User: A tyrosine sits on one of the target's helices, right where this nanobody docks. The target is a Txe/YoeB family addiction module toxin from Lactobacillus.

Target sequence: MDLIWTDRAWNEYLTWYSKGESKIVKRINKLIEDIKRHPYTGIGRPEGMQKDSQHRWARRVTHSDRLVYCIEDHRLVIYSCMTHYEGFKNDK

Starting nanobody: QVQLQESGGGLVQAGGSLRLSCAASGIIVSTHLLAWYRQTPGKQRERIAIIFPNGRAYYVDSVKGRFTISRDDAKNTMYLQMNSLIPEDTAVYYCNLIVLRPGIETEFWGRGTQVTVSS

Predicted starting complex, target first:
Amino acid sequence: MDLIWTDRAWNEYLTWYSKGESKIVKRINKLIEDIKRHPYTGIGRPEGMQKDSQHRWARRVTHSDRLVYCIEDHRLVIYSCMTHYEGFKNDK
Amino acid sequence: QVQLQESGGGLVQAGGSLRLSCAASGIIVSTHLLAWYRQTPGKQRERIAIIFPNGRAYYVDSVKGRFTISRDDAKNTMYLQMNSLIPEDTAVYYCNLIVLRPGIETEFWGRGTQVTVSS
């Protein structure tokens, strides 16, 4: 399964790394590997985002941060990995 | 083969300026983090500046306002402009390239360039 990052998600991932948050970076890596194995079950309390037109899902990164993703055409798209609370109503 | 080559170091009087360059070969830097570190004898190497692919930069307090990191991705090169130098800035300065993916973290380092600030 191919892994795709939006620009927002990529810069958030790099921000975690640049702040020295190695546990958070490792947590995100684990969540991504778990999603590849079972996209809608597993670690991080996977939850479908209600009323989201792109049918995105979320998993917990920290108590306040979420990994927001979807599966499209056998691709895993990561939309964000910082800040926990919103459905993405606009594309891109 | 990835190589990073620093240039621009040397001896400068306090209050002076230097510009360090880091040219990369064997890899395109445009999607990666670039950083400058420095090391004085007996101390751990410290990251003093980092620049993101989107151009955002962050600095440690001791250099903030005096040093500016920049990148020219078309030339595959990173810079450090150092102004208002003080003797405490005397160190070996290292270029650092971070290639990061889930499950992969690879860092490349230059050989370092000496900066000596005399009073």

What surrounds that tyrosine?

Reply: Every structure and effect here is computed, not measured. Numbering is sequential along each chain, with no antibody scheme. The target's Tyr17 meets the binder's Leu33 in CDR1 and Ile98, Leu100 and Glu105 in CDR3. CDR2 covers the target's Asn11, Leu14, Thr15 and Ser18, while CDR3 extends to its strand residues Leu3 and Trp5. Replacements are always in the binder, and the baseline is the best design so far.

User: Would one expect Pro102 to Ile with Glu105 to Ile to bind less well than the baseline?

Reply: Yes, weaker binding is expected. Pro102 rests on the target's Leu3 and Trp5, and Glu105 hydrogen-bonds to its Tyr17. The mutant has no reliable placement. Isoleucine offers neither proline's backbone constraint nor glutamate's hydrogen bond, so either loss could matter.

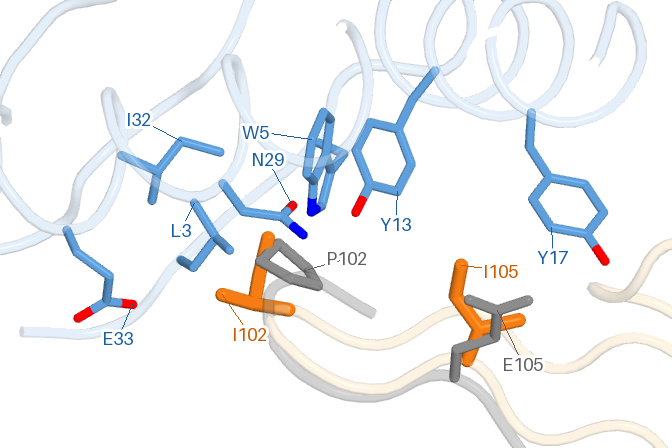
Pro102 to Ile and Glu105 to Ile near the target's Leu3, Trp5 and Tyr17, with old side chains gray, new ones orange and target residues blue. Each close-up shows one of several predicted models, with close polar atoms joined by dashes; a bond that most other predictions lack is treated as absent in the text.

User: Does a mutant with Leu33 to Ile, Pro102 to Ile and Glu107 to Asp retain less affinity?

Reply: Yes, far less is predicted. Leu33 lies against the target's Leu14 and Tyr17, whereas Glu107 only grazes Tyr17. Isoleucine branches nearer the backbone and may fit differently, but the docking is too uncertain to single out a cause.

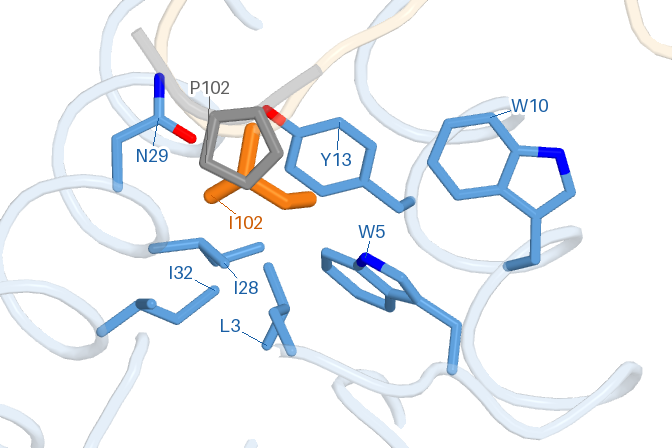
Pro102 to Ile, overlaid on the baseline pose, near the target's Leu3 and Trp5.

User: Rank Ile98 to Val with Leu100 to Phe against the baseline.

Reply: The baseline is predicted to bind more strongly. Both original residues press on the target's Tyr17, and Leu100 also meets its Tyr13. Shortening one and enlarging the other may spoil that fit, though the new contacts are unresolved.

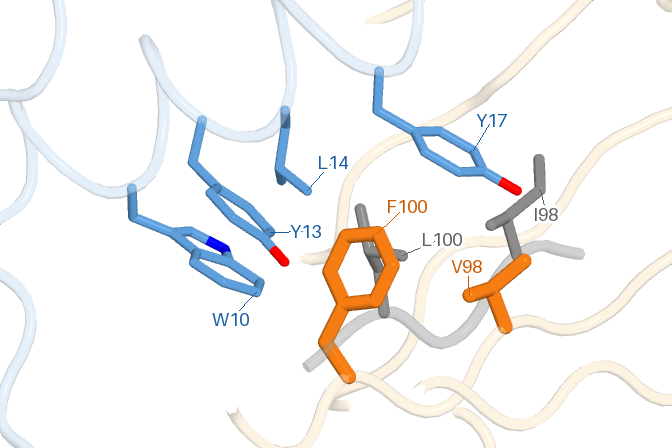
Ile98 to Val and Leu100 to Phe beside the target's Tyr13 and Tyr17.

User: Do Thr31 to Gln, Phe52 to Asn and Pro53 to Thr together reduce affinity?

Reply: No, they raise predicted affinity greatly, making this the new baseline. Phe52 covers the target's Leu14, Thr15 and Ser18; the smaller Asn52 instead hydrogen-bonds to Ser18. Thr53 only brushes Leu14, and Gln31 finds no lasting partner. The binder's Ile50, Tyr58 and Pro102 gain packing on Tyr17, Ser18 and Trp10 respectively. An amide plausibly suits this hydroxyl-bearing patch and lets neighbours settle closer, but no replacement is tested alone.

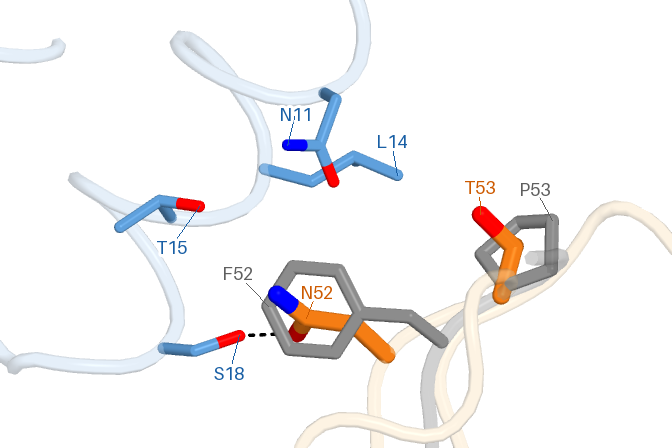
Phe52 to Asn and Pro53 to Thr facing the target's Leu14, Thr15 and Ser18.

User: Should one anticipate weaker binding from Leu33 to Val, Tyr58 to Met and Arg101 to Met?

Reply: Yes, much weaker binding is anticipated, with no dependable pose. Valine shortens the side chain that meets the target's Leu14 and Tyr17, and methionine removes the ring lying on its Ser18 and Lys19. These seem likelier causes than losing Arg101, which hardly engages the target.

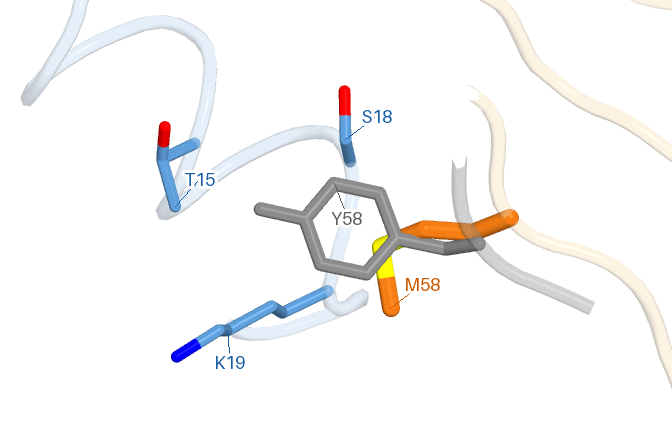
Tyr58 to Met beside the target's Ser18 and Lys19.

User: Is less affinity retained with Gln31 to Arg and Thr53 to Pro?

Reply: No, the mutant is predicted to hold more, and both replacements carry forward. Arg31 forms a salt bridge with the target's Asp7, packs against its Trp10 and makes a backbone hydrogen bond with it. Arginine's long chain and charged tip suit an aromatic ring beside an acid. Restored Pro53 sits against Leu14 again. Together these apparently outweigh a lost backbone hydrogen bond between the binder's Gly103 and the target's Asn29.

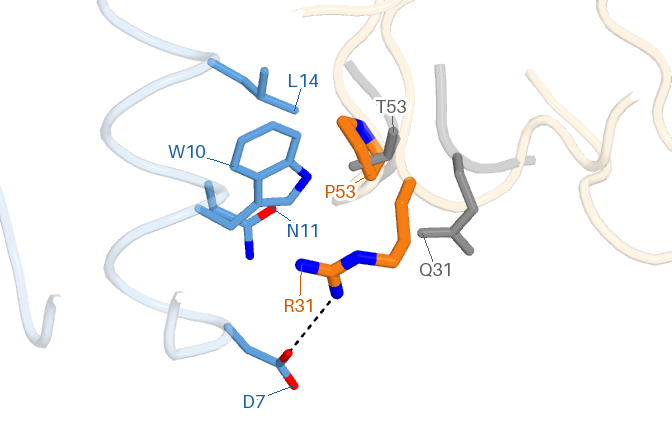
Gln31 to Arg and Thr53 to Pro near the target's Asp7, Trp10 and Leu14.

User: Which binds more strongly, the baseline or Pro53 to Leu with Tyr58 to Lys?

Reply: The baseline, by a wide predicted margin. The mutant's position is uncertain. Leucine lacks the compact ring that meets the target's Leu14, and lysine puts a positive charge where Tyr58 touches the target's Lys19, possibly causing repulsion.

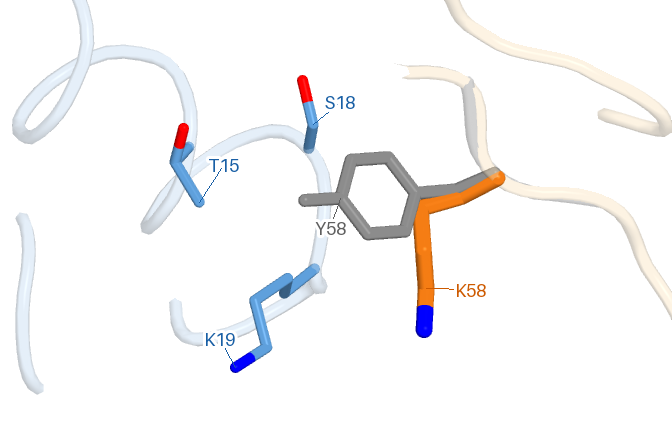
Tyr58 to Lys, overlaid on the baseline pose, near the target's Ser18 and Lys19.

User: Does combining Arg31 to Phe, Asn52 to Arg and Tyr58 to Gly lower affinity?

Reply: Yes, sharply in the prediction, and no convincing complex emerges. Phenylalanine cannot pair with the target's Asp7, arginine may be too long to copy Asn52's hydrogen bonds to Thr15 and Ser18, and glycine has no side chain to lay on Lys19.

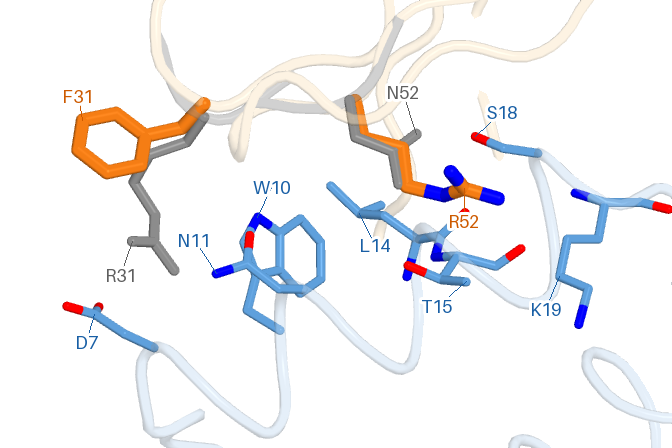
Arg31 to Phe and Asn52 to Arg, overlaid on the baseline pose, near the target's Asp7, Trp10, Thr15 and Ser18.

User: Would Arg31 to Lys, Leu33 to Phe and Ile98 to Thr be expected to bind less well?

Reply: Yes, far weaker binding is expected. Despite its charge, Lys31 keeps none of arginine's contacts. Phe33 still meets the target's Leu14 and Tyr17, Thr98 adds a hydrogen bond to Tyr17, and the binder's Leu100 trades Leu14 for Val25. However, the binder's Asn52 loses its bond to Ser18, and Glu105 its bond to Tyr17. Charge alone seems insufficient at position 31.

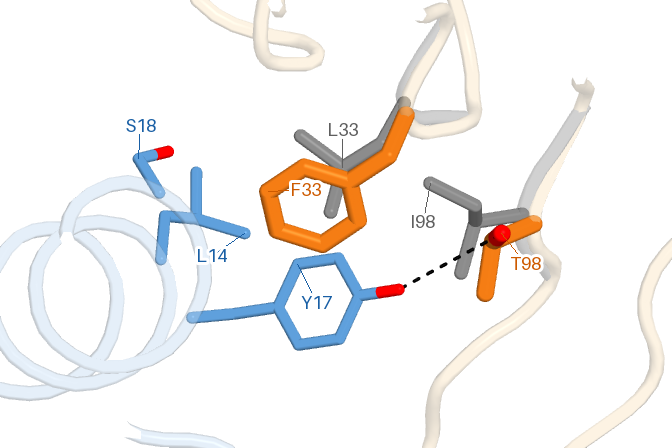
Leu33 to Phe and Ile98 to Thr, with the old binder overlaid on the new pose, by the target's Leu14 and Tyr17.

User: Does Pro53 to Ile with Gly103 to Ala keep less affinity?

Reply: Yes, much less is predicted. Ile53 still contacts the target's Leu14, and Ala103 just skims its Tyr13 and Asn29. The binder's Asn52 loses its hydrogen bond to Ser18, suggesting a shift in CDR2, but the contacts explain little of so large a drop.

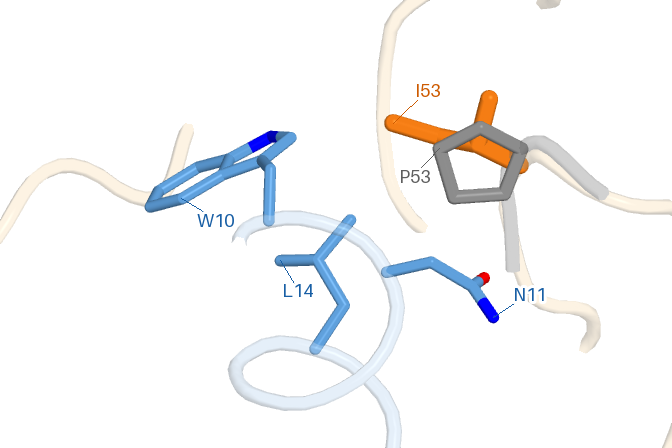
Pro53 to Ile beside the target's Asn11 and Leu14.

User: How does Ile50 to Pro with Pro102 to Val rank against the baseline?

Reply: The baseline appears far stronger in the prediction. Pro50 keeps the target's Ser18 but loses Tyr17, and Val102 leaves Leu3 and Trp5 for Asn29, Ile32 and Glu33. The binder's Leu33 also parts from Leu14. A new backbone hydrogen bond between its Asn54 and the target's Asn11 apparently cannot repay that hydrophobic packing.

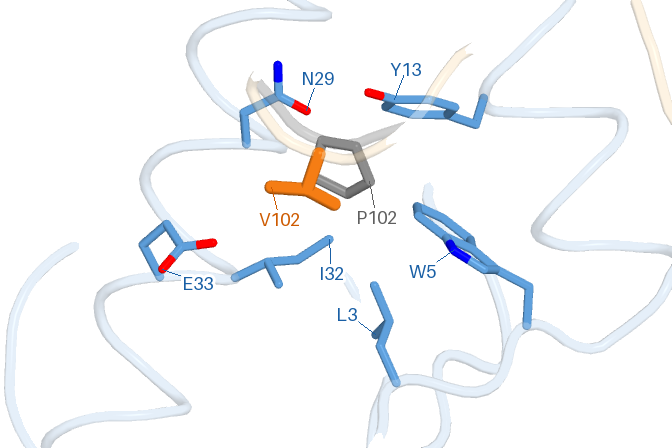
Pro102 to Val among the target's Leu3, Trp5, Asn29 and Ile32.

User: Do Gly103 to Ser and Glu107 to Gln reduce affinity?

Reply: No, they raise computed affinity, and this mutant becomes the baseline. Glu107 has no persistent contact, whereas Gln107 hydrogen-bonds to the target's Tyr17. A neutral amide can donate or accept such a bond without adding charge near the binder's Glu105. Ser103 gives up glycine's faint touch on the target's Asn29, though it might still influence loop shape.

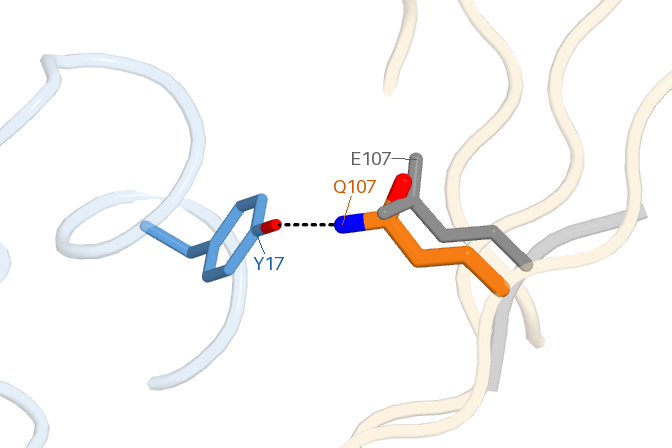
Glu107 to Gln beside the target's Tyr17.

User: Would one anticipate poorer binding from Tyr58 to Ala with Leu100 to Tyr?

Reply: Yes, far poorer binding is anticipated, and the docking becomes unreliable. Alanine probably falls short of the target's Ser18 and Lys19, while tyrosine may crowd the space Leu100 fills among its Tyr13, Leu14 and Tyr17.

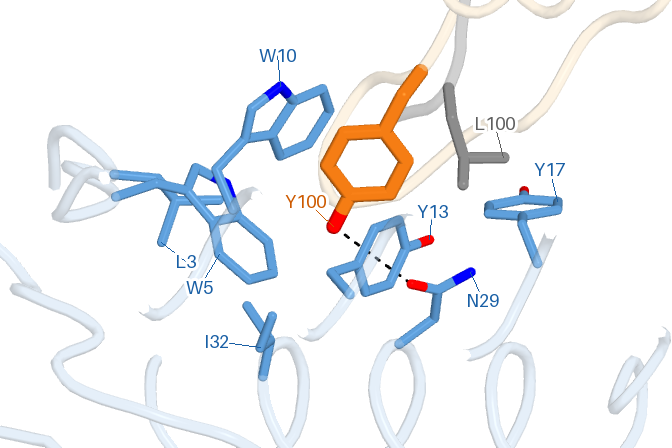
Leu100 to Tyr near the target's Trp10, Tyr13 and Tyr17.

User: Do Arg31 to Tyr, Ile98 to Phe and Pro102 to Glu leave less affinity?

Reply: Yes, far less is predicted. Tyr31 keeps only the backbone hydrogen bond with the target's Trp10. Glu102 abandons proline's contacts with Leu3, Trp5 and Asn29, perhaps because charge suits that largely hydrophobic patch poorly. Phe98 stays on Tyr17, but the binder's Ile50 and Gln107 lose it, and Leu100 loses Leu14. The binder's Asn54 does gain a backbone bond with Asn11.

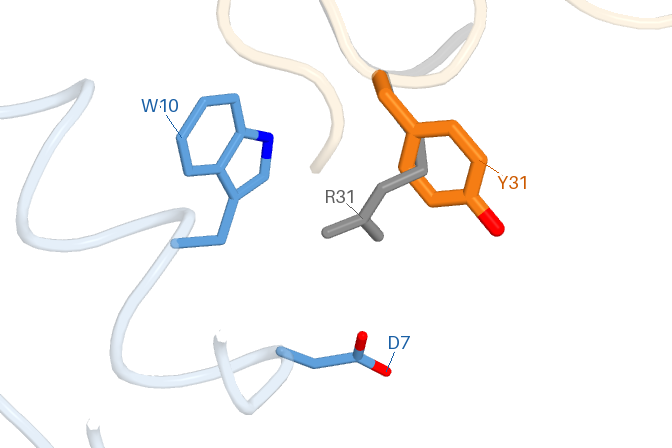
Arg31 to Tyr near the target's Asp7 and Trp10.

User: Rank Pro53 to Leu with Pro102 to Arg against the baseline.

Reply: The baseline is modelled as much stronger. Leu53 still meets the target's Leu14, but Arg102 finds no stable partner. The binder's Asn52 and Gln107 lose their bonds to Ser18 and Tyr17, although its Leu100 gains Trp10 and its Ser103 bonds to Asn29. Both prolines may help hold their loops in shape.

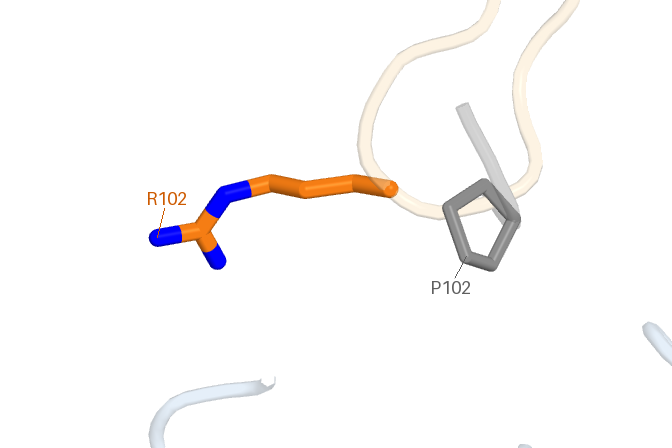
Pro102 to Arg, with the old binder overlaid on the new pose and no target residue close enough to draw.

User: Does Leu100 to Arg with Pro102 to Trp cut affinity?

Reply: Yes, predicted affinity falls steeply, with no trustworthy pose. Arginine would bring charge among the target's Tyr13, Leu14 and Tyr17, and tryptophan may be too bulky for proline's seat on its Leu3 and Trp5.

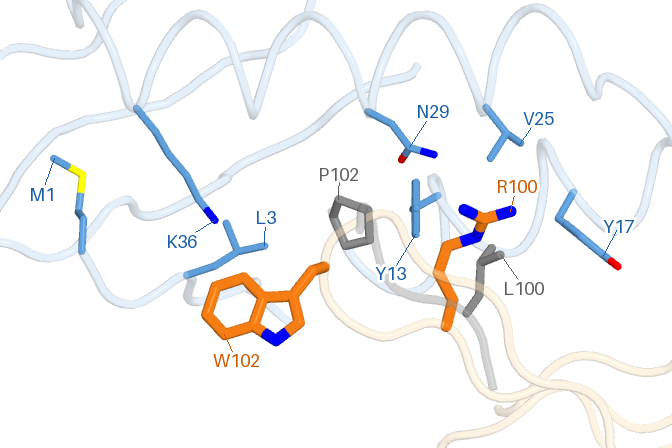
Leu100 to Arg and Pro102 to Trp, overlaid on the baseline pose, near the target's Leu3, Tyr13 and Tyr17.

User: Which design comes out best?

Reply: The one carrying Thr31 to Arg, Phe52 to Asn, Gly103 to Ser and Glu107 to Gln. It is predicted to bind far better than the start, with a confidently modelled interface.

Final nanobody: QVQLQESGGGLVQAGGSLRLSCAASGIIVSRHLLAWYRQTPGKQRERIAIINPNGRAYYVDSVKGRFTISRDDAKNTMYLQMNSLIPEDTAVYYCNLIVLRPSIETQFWGRGTQVTVSS

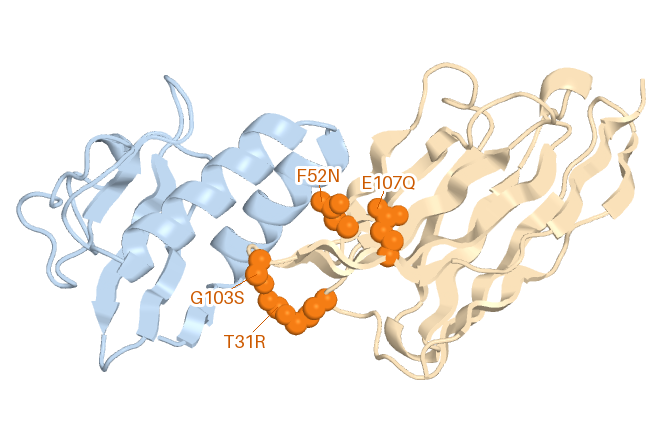
The whole final complex, with the target pale blue, the binder pale orange and side chains differing from the start as orange spheres.

User: What does this target want from a binder?

Reply: The predictions favor surrounding its Tyr17 and neighbouring Leu14 with aliphatic side chains, here Leu33, Ile50, Ile98 and Leu100, while Glu105 and Gln107 hydrogen-bond to the tyrosine. They favor arginine at binder position 31 for the target's Asp7 and Trp10, and a small amide at 52 for its Thr15 and Ser18. The binder's Tyr58 covers Ser18 and Lys19, and its framework Arg47 bonds to Ser18's backbone. Compact prolines at 53 and 102 suit Leu14 and the Leu3 and Trp5 patch.

They disfavor aromatic or charged residues at 100, larger residues at 53, and giving up Leu33, Tyr58 or Pro102. Because every mutant combines replacements, each preference is an inference.